# Designing a minibinder against a Fido domain protein

The target is a Fido domain-containing protein from Isoptericola. The binding site is a mostly helical surface, with adjoining loops, that mixes hydrophobic and charged side chains.

Target sequence: MTAAVEYLRLTEVFAIIEYHRWEVRDVGLLDQTVQRPQAVVFGTELYPHLHAKAAALMDSFNRLHPLQDGNKRLSWLAVVIFYRKNGVRLVANVDDAEAFVMGVASDHRPLEDMASWFADHADPKV

Starting 90-residue minibinder: MSSSDYFESVDTPEERELAEKIVELLKKLLERNPGFVERLRKDPENRHIADMLKAMAKFLGGNAVEFALAMFSEEDLRKMYRKLKEEEEQ

Predicted starting complex, target first:
């Protein structure tokens, strides 16, 4: 029996947005972004592993652009908080984290590659 | 600033203990004086700290420690704690 995943809630994301004074462009897209990690199709989770869920979350922020500005920064913060809610910490130096986020935003990286990066930088390993 | 500094979401025991103290103290002070964060915010010198405490208050229902550790530097956590202690002591 796998442990239940704790998901980021829309109210938590709004708290982050309000603190940074970011502006929401499309609330529906924001909700879709926040919900993507727990998507189910025909009774099966679309993203069955913790790192795949994190990748989906970050990818959705950077593809859907629910904010006027700050989507990259929010995508990183959202993933960090998502991991912490599940007992996992991301460990990376600033330059590596920045390069990764910038690459995701610009290069349409495959979700598998994103999930692999998260797995390499997660503590503990799951 | 050295480029060798890690961008870490990893908390230290010391940072976690600090975040826990902030959460406990914030809960206590909000119960005692619900408007204190807004009062602090009226003073421009305290605006940043007040904004951090306002954000923290949104998480007091469950994940406030994790939110604090994810969102704020150790320096900011220390500033929040000092201000909360000042408020507690009047």
């Amino acid at each position: 029996m796998t442990a239940a995943v704790e998901y980021l809630r829309l109210t938590e994301v709004f708290a982050i947005i309000e603190y940074h004074r970011w502006e929401v462009r499309d609330v529906g897209l924001l909700d879709q972004t926040v919900q993507r990690p727990q998507a189910v199709v025909f009774g099966t989770e679309l993203y069955p592993h913790l790192h795949a869920k994190a990748a989906a979350l970050m990818d959705s922020f950077n593809r859907l652009h629910p904010l006027q500005d700050g989507n990259k920064r929010l995508s990183w913060l959202a993933v960090v908080i998502f991991y912490r809610k599940n007992g996992v910490r991301l460990v990376a130096n600033v330059d590596d984290a920045e390069a990764f986020v910038m690459g995701v935003a610009s290069d349409h990286r495959p979700l598998e590659d994103m999930a692999s990066w998260f797995a390499d930088h997660a503590d503990p390993k799951v | 600033m050295s480029s060798s500094d890690y961008f870490e979401s990893v908390d230290t025991p010391e940072e976690r203990e600090l975040a826990e103290k902030i959460v406990e103290l914030l809960k206590k002070l909000l119960e005692r004086n619900p408007g204190f964060v807004e009062r602090l915010r009226k003073d421009p010198e305290n605006r940043h700290i007040a904004d951090m405490l306002k954000a923290m208050a949104k998480f007091l229902g469950g994940n406030a420690v994790e939110f604090a550790l994810a969102m704020f530097s150790e320096e900011d956590l220390r500033k929040m704690y000092r201000k909360l202690k000042e408020e507690e002591e009047q």

All structures and binding effects here are computed, and none has been measured. Each variant mutates the binder that is the running best, initially the starting design.

## Glu66Gln and Phe72Tyr

Problem: Binder Glu66, in helix 5, forms a salt bridge with target Arg84, and loop residue Phe72 rests on target Tyr19. Is the Glu66Gln/Phe72Tyr variant predicted to be better, worse or tied?

Solution: Worse, with no reliable binding pose. Losing the charge pair or adding a hydroxyl could be responsible.

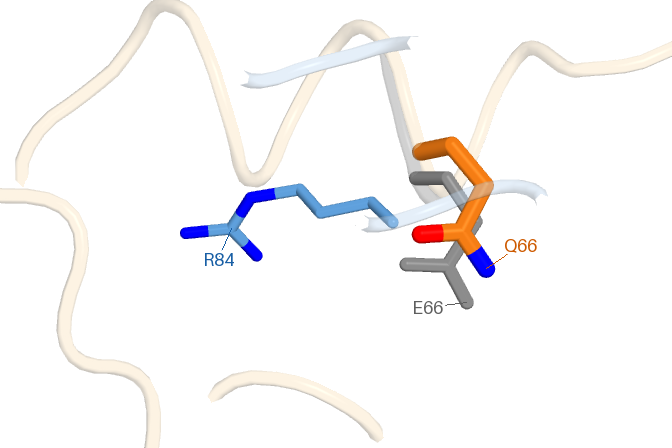
Glu66Gln beside target Arg84, with the old side chain gray, the new one orange and the target blue. In every panel, a dashed line is a polar contact in that particular model; the text follows the consensus of the predictions, so the two can differ.

## Ala70Leu

Problem: Binder Ala70, in helix 5, sits against target Ile81. Should Ala70Leu go into affinity maturation?

Solution: No; it is predicted to undermine binding. The binder cannot be placed confidently, perhaps because leucine needs more room than this spot offers.

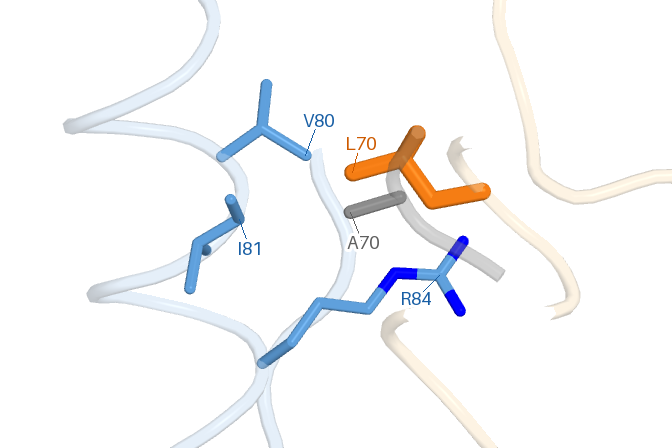
Ala70Leu with target Val80, Ile81 and Arg84.

## Glu8Lys and Leu69Lys

Problem: Binder loop residue Glu8 grazes target Ala92, and Leu69, in helix 5, grazes target Arg84. If we make Glu8Lys and Leu69Lys, do we lose affinity?

Solution: No, predicted affinity is about the same. Lys8 brushes target Trp76, and Lys69 lies near the similarly charged Arg84. Both positions seem peripheral here, and neither mutation is kept.

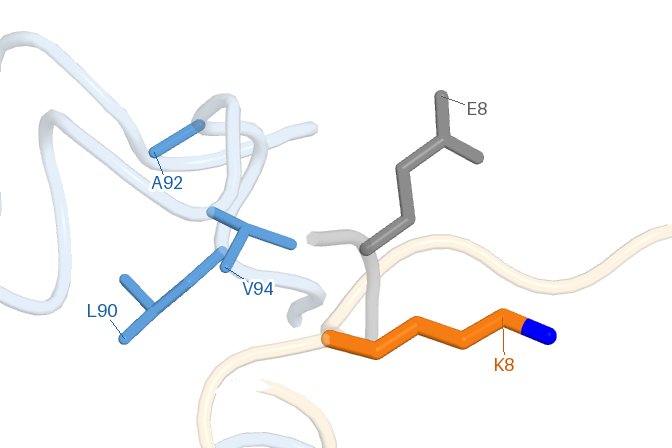
Glu8Lys with target Leu90, Ala92 and Val94.

## Phe7Leu and Asp11Gln

Problem: Binder Phe7, in helix 1, contacts target Trp76, Val94 and Ala97, while loop residue Asp11 pairs with target Arg84 and Arg89. Does the Phe7Leu/Asp11Gln variant gain or lose affinity?

Solution: It loses predicted affinity, and its pose becomes uncertain. The missing ring, the missing charge or both may be to blame.

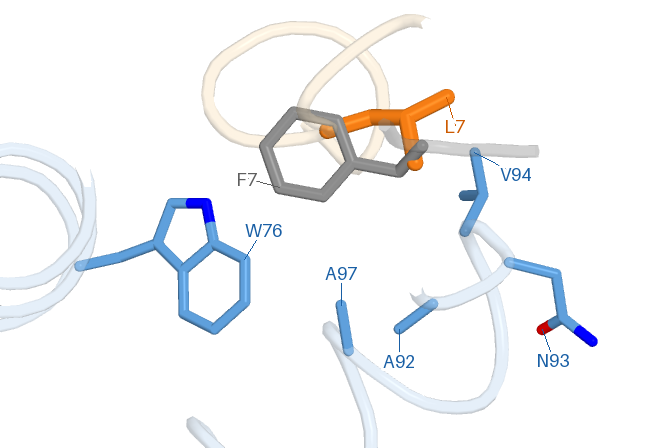
Phe7Leu with target Trp76, Val94 and Ala97.

## Phe7Tyr and Arg41Ala

Problem: Binder Phe7 occupies that same hydrophobic patch, and Arg41, in helix 3, lies near target Arg21. How does the Phe7Tyr/Arg41Ala variant bind compared with the running best?

Solution: It is predicted to bind more tightly and becomes the running best. Tyr7 only skims the patch, Ala41 has no stable contact, and binder Tyr6 gains target Ala97. Relief of charge repulsion may help, though neither mutation is tested alone.

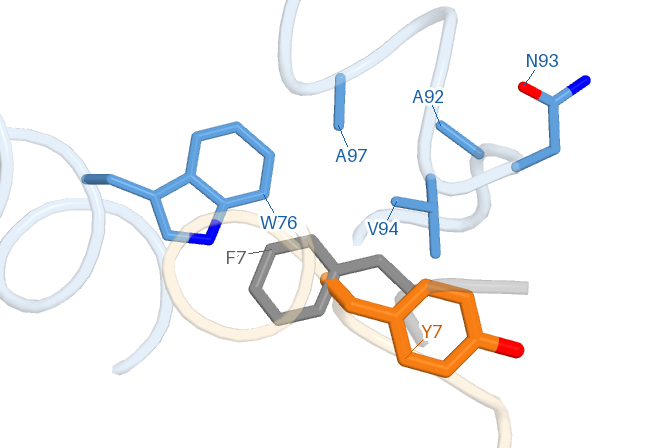
Phe7Tyr with target Trp76, Ala92, Asn93, Val94 and Ala97.

## Lys58Val

Problem: Binder Lys58, in helix 4, leans on target Ala15. Tag the Lys58Val variant as better, worse or tied.

Solution: Far better in the prediction, so it is carried forward. Val58 contacts both target Glu12 and Ala15, and binder Asn63 gains a hydrogen bond to target Lys85. A compact, branched side chain probably fits this helix surface better than a long, flexible one.

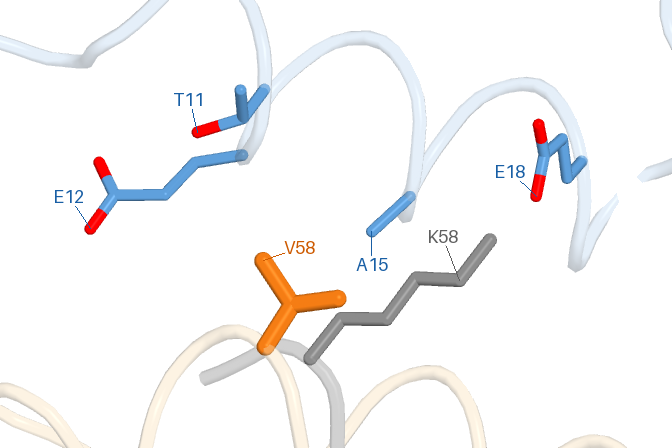
Lys58Val with target Thr11, Glu12, Ala15 and Glu18.

## Asp51Arg and Ala70Leu

Problem: Binder Asp51, in helix 4, touches target Tyr19 and pairs with Arg21. Binder Ala70 now lightly meets target Leu77, Val80, Ile81 and Arg84. Should Asp51Arg and Ala70Leu go forward?

Solution: No; predicted binding is far weaker. Arg51 hydrogen-bonds to the Tyr19 backbone but brings positive charge beside Arg21. Leu70 presses on Leu77, Val80 and Ile81, while binder Glu8 and Asp11 lose their salt bridges to Arg84. Repulsion and crowding may both contribute.

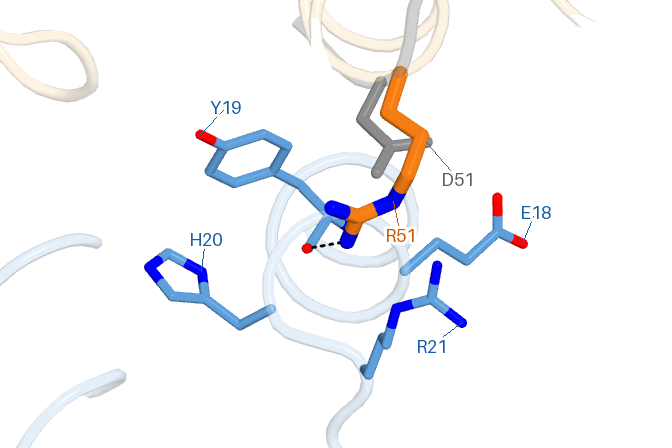
Asp51Arg with target Tyr19 and Arg21.

## Asp11Asn and Phe59Asp

Problem: Binder Asp11 bridges target Arg84 and Arg89, and Phe59, in helix 4, covers target Glu12 and Ile16. Do Asp11Asn and Phe59Asp cost affinity?

Solution: Yes, predicted affinity falls sharply. Asn11 makes only a hydrogen bond to Arg84. Asp59 pairs with target Arg9 but sits near the acidic Glu12. The new salt bridge probably cannot repay the lost packing and charge pairs.

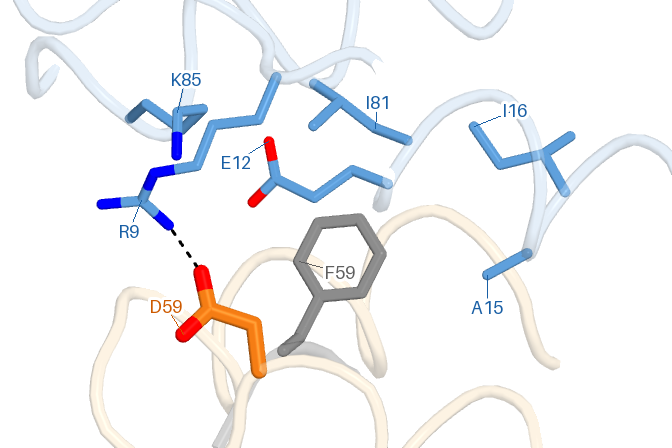
Phe59Asp with target Arg9, Glu12 and Ile16.

## His48Trp

Problem: Binder His48, in helix 4, lies against target Tyr19. Does His48Trp gain or lose affinity?

Solution: It loses predicted affinity. Trp48 finds no lasting target contact, suggesting that the larger ring cannot settle where histidine does.

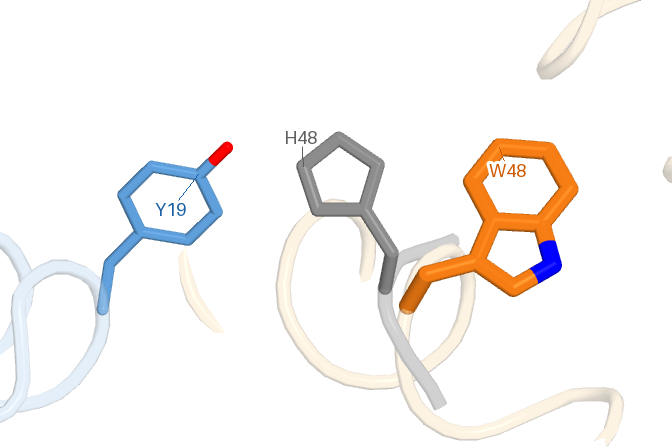
His48Trp with target Tyr19.

## Ser3Glu

Problem: Binder Ser3, in helix 1, just reaches target Val94. How does the Ser3Glu variant compare with the running best?

Solution: It is predicted to bind about as well and is not kept. Glu3 has no consistent partner, which may explain the indifference.

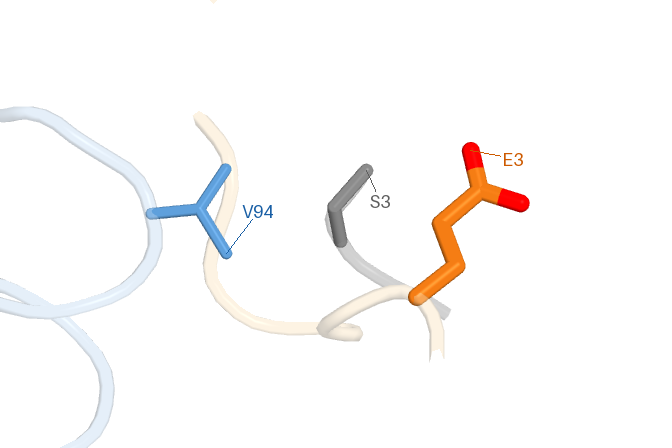
Ser3Glu with target Val94.

## Tyr6Val and Glu8Arg

Problem: Binder Tyr6, in helix 1, nestles among target Arg73, Trp76, Ala97, Glu98 and Val101. Binder Glu8 now pairs with target Arg84 and touches Leu90. Is Tyr6Val/Glu8Arg better, worse or tied?

Solution: Better in the prediction, making it the running best. The pose shifts: Val6 meets target Arg73 and Leu77, while Arg8 grazes target Trp76 and Val94. Binder Ser3 and Tyr7 now contact Arg73, and Tyr7 also reaches Ala97. The gain may come from reseating helix 1, and cannot be assigned to either mutation.

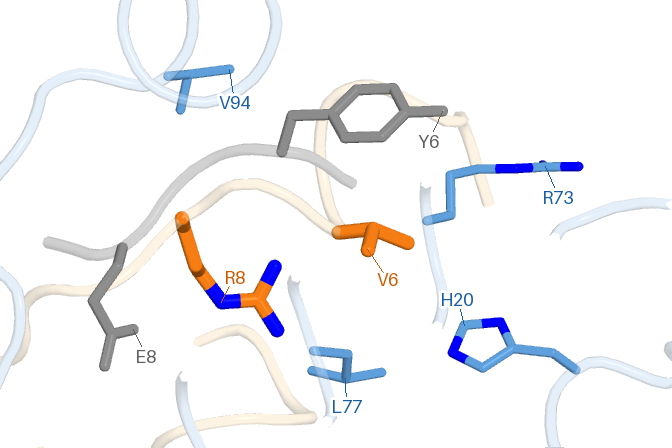
Tyr6Val and Glu8Arg, with the old binder overlaid on the new pose, beside target His20, Arg73, Leu77 and Val94.

## Ser9Gln and Asp51Ser

Problem: Binder loop residue Ser9 hydrogen-bonds to the backbone of target Leu90 and Ala92, and through its own backbone to target Arg84. Binder Asp51 pairs with target Arg21. Should Ser9Gln and Asp51Ser go into affinity maturation?

Solution: Optional; predicted binding seems unaffected, and the running best stays. Gln9 keeps the Leu90 bond and gains target Val80. Ser51 still touches target Tyr19, so the lost salt bridge looks dispensable.

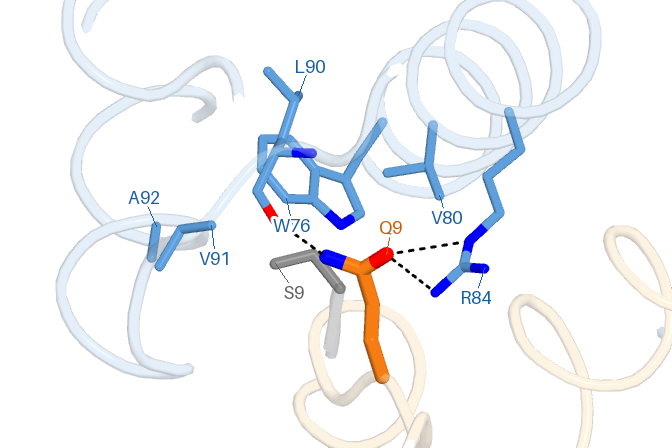
Ser9Gln with target Val80, Arg84, Leu90 and Ala92.

## Asp11Ser and Asp51Glu

Problem: Binder Asp11 pairs with target Arg84 and Arg89, and Asp51 with target Arg21. If we make Asp11Ser and Asp51Glu, do we lose affinity?

Solution: Yes, predicted affinity falls. Glu51 preserves aspartate's contacts, whereas Ser11 trades its salt bridges for a hydrogen bond to Arg84. Position 11 is the likelier cause, though it is not isolated.

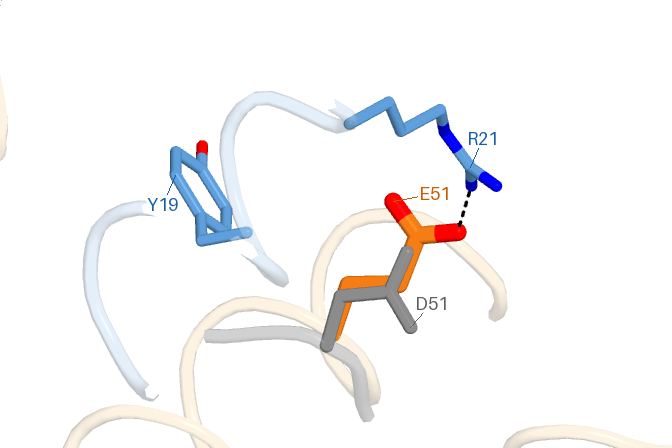
Asp51Glu with target Tyr19 and Arg21.

## Arg8Leu and Met71Asn

Problem: Binder Arg8 brushes target Trp76 and Val94, while Met71, in helix 5, tucks among target Ile16, Tyr19, Leu77 and Ile81. Does Arg8Leu/Met71Asn gain or lose affinity?

Solution: It loses a great deal of predicted affinity, and no dependable pose emerges. A short, polar asparagine plausibly suits this greasy patch poorly, although Leu8 may contribute.

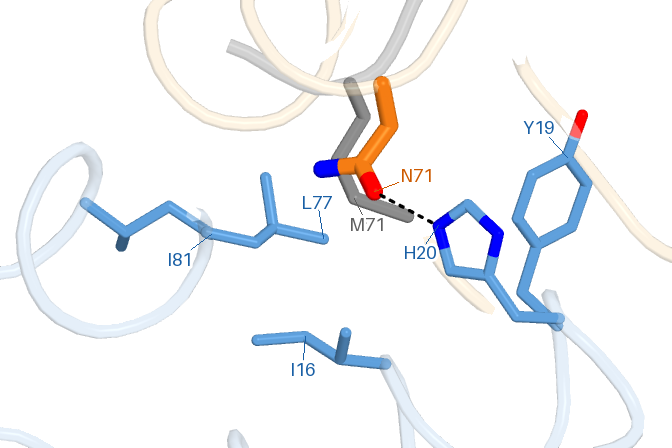
Met71Asn with target Ile16, Tyr19, Leu77 and Ile81.

## Ser9Gln and Glu88Ala

Problem: Binder Ser9 holds the target loop at Leu90 and Ala92, while Glu88, in helix 6, has no regular target partner. How does Ser9Gln/Glu88Ala compare with the running best?

Solution: It is predicted to bind much the same, and neither mutation is kept. Gln9 touches target Val80 and hydrogen-bonds to Arg84 and the Leu90 backbone, apparently a fair exchange. Ala88 stays off the interface.

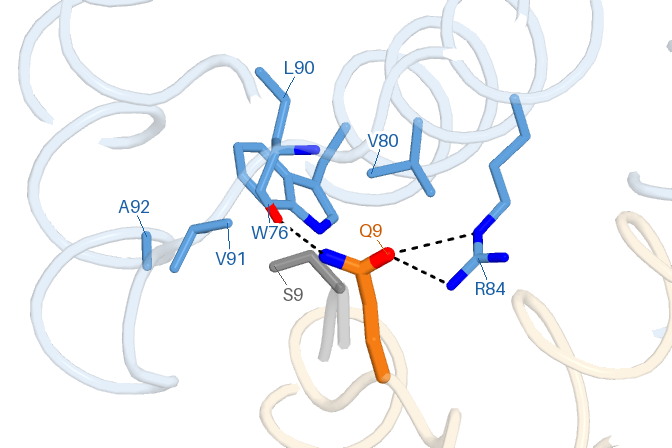
Ser9Gln beside target Val80, Arg84 and Leu90.

## Ser9Gln

Problem: Binder Ser9 has the same bonds to target Arg84, Leu90 and Ala92. Tag Ser9Gln alone as better, worse or tied.

Solution: A predicted tie, so serine stays. Gln9 again gains target Val80 but gives up Ala92, and binder Val10 loses target Val91. These changes seem to cancel, suggesting that Asp51Ser and Glu88Ala are also roughly neutral.

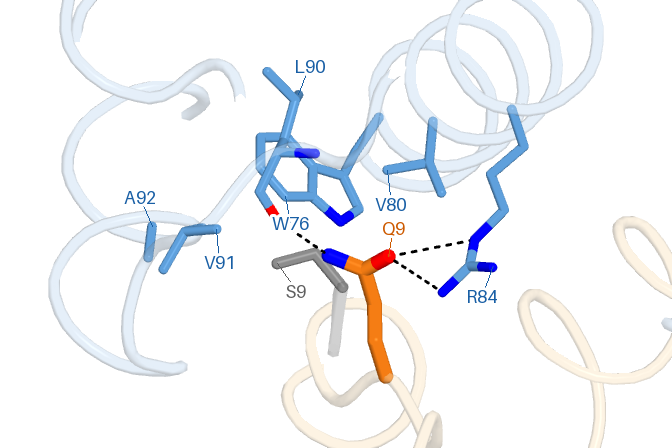
Ser9Gln with target Val80, Leu90, Val91 and Ala92.

## The final design

The overall best carries Tyr6Val, Phe7Tyr, Glu8Arg, Arg41Ala and Lys58Val. It is predicted to bind far better than the start, with a confidently modelled interface.

Final sequence: MSSSDVYRSVDTPEERELAEKIVELLKKLLERNPGFVERLAKDPENRHIADMLKAMAVFLGGNAVEFALAMFSEEDLRKMYRKLKEEEEQ

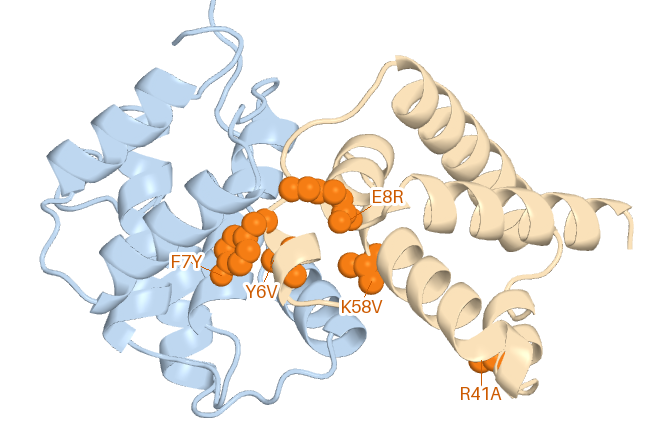
The final complex, with the target pale blue, the binder pale orange and the mutated side chains as orange spheres.

## What this target wants

The predictions favor hydrophobic side chains of the proper size across target Ile16, Tyr19, Leu77 and Ile81. On the binder, that means methionine at 71 and a small residue at 70, supported by His48 and Phe59. Valine at 58, facing target Glu12 and Ala15, gives the clearest gain from a single mutation.

They also favor aspartate at binder position 11, paired with target Arg84 and Arg89, and Val6 beside an aromatic Tyr7 that lies on target Trp76 and Ala97. The evidence for positions 6, 7, 11, 59 and 71 comes from paired mutations, so it is less direct. Positions 3, 9 and 88 tolerate the changes tried, and 51 accepts serine.

The predictions argue against extra bulk at 48 or 70, short polar residues at 59 or 71, removing the charge at 11, and probably adding positive charge right beside target Arg21.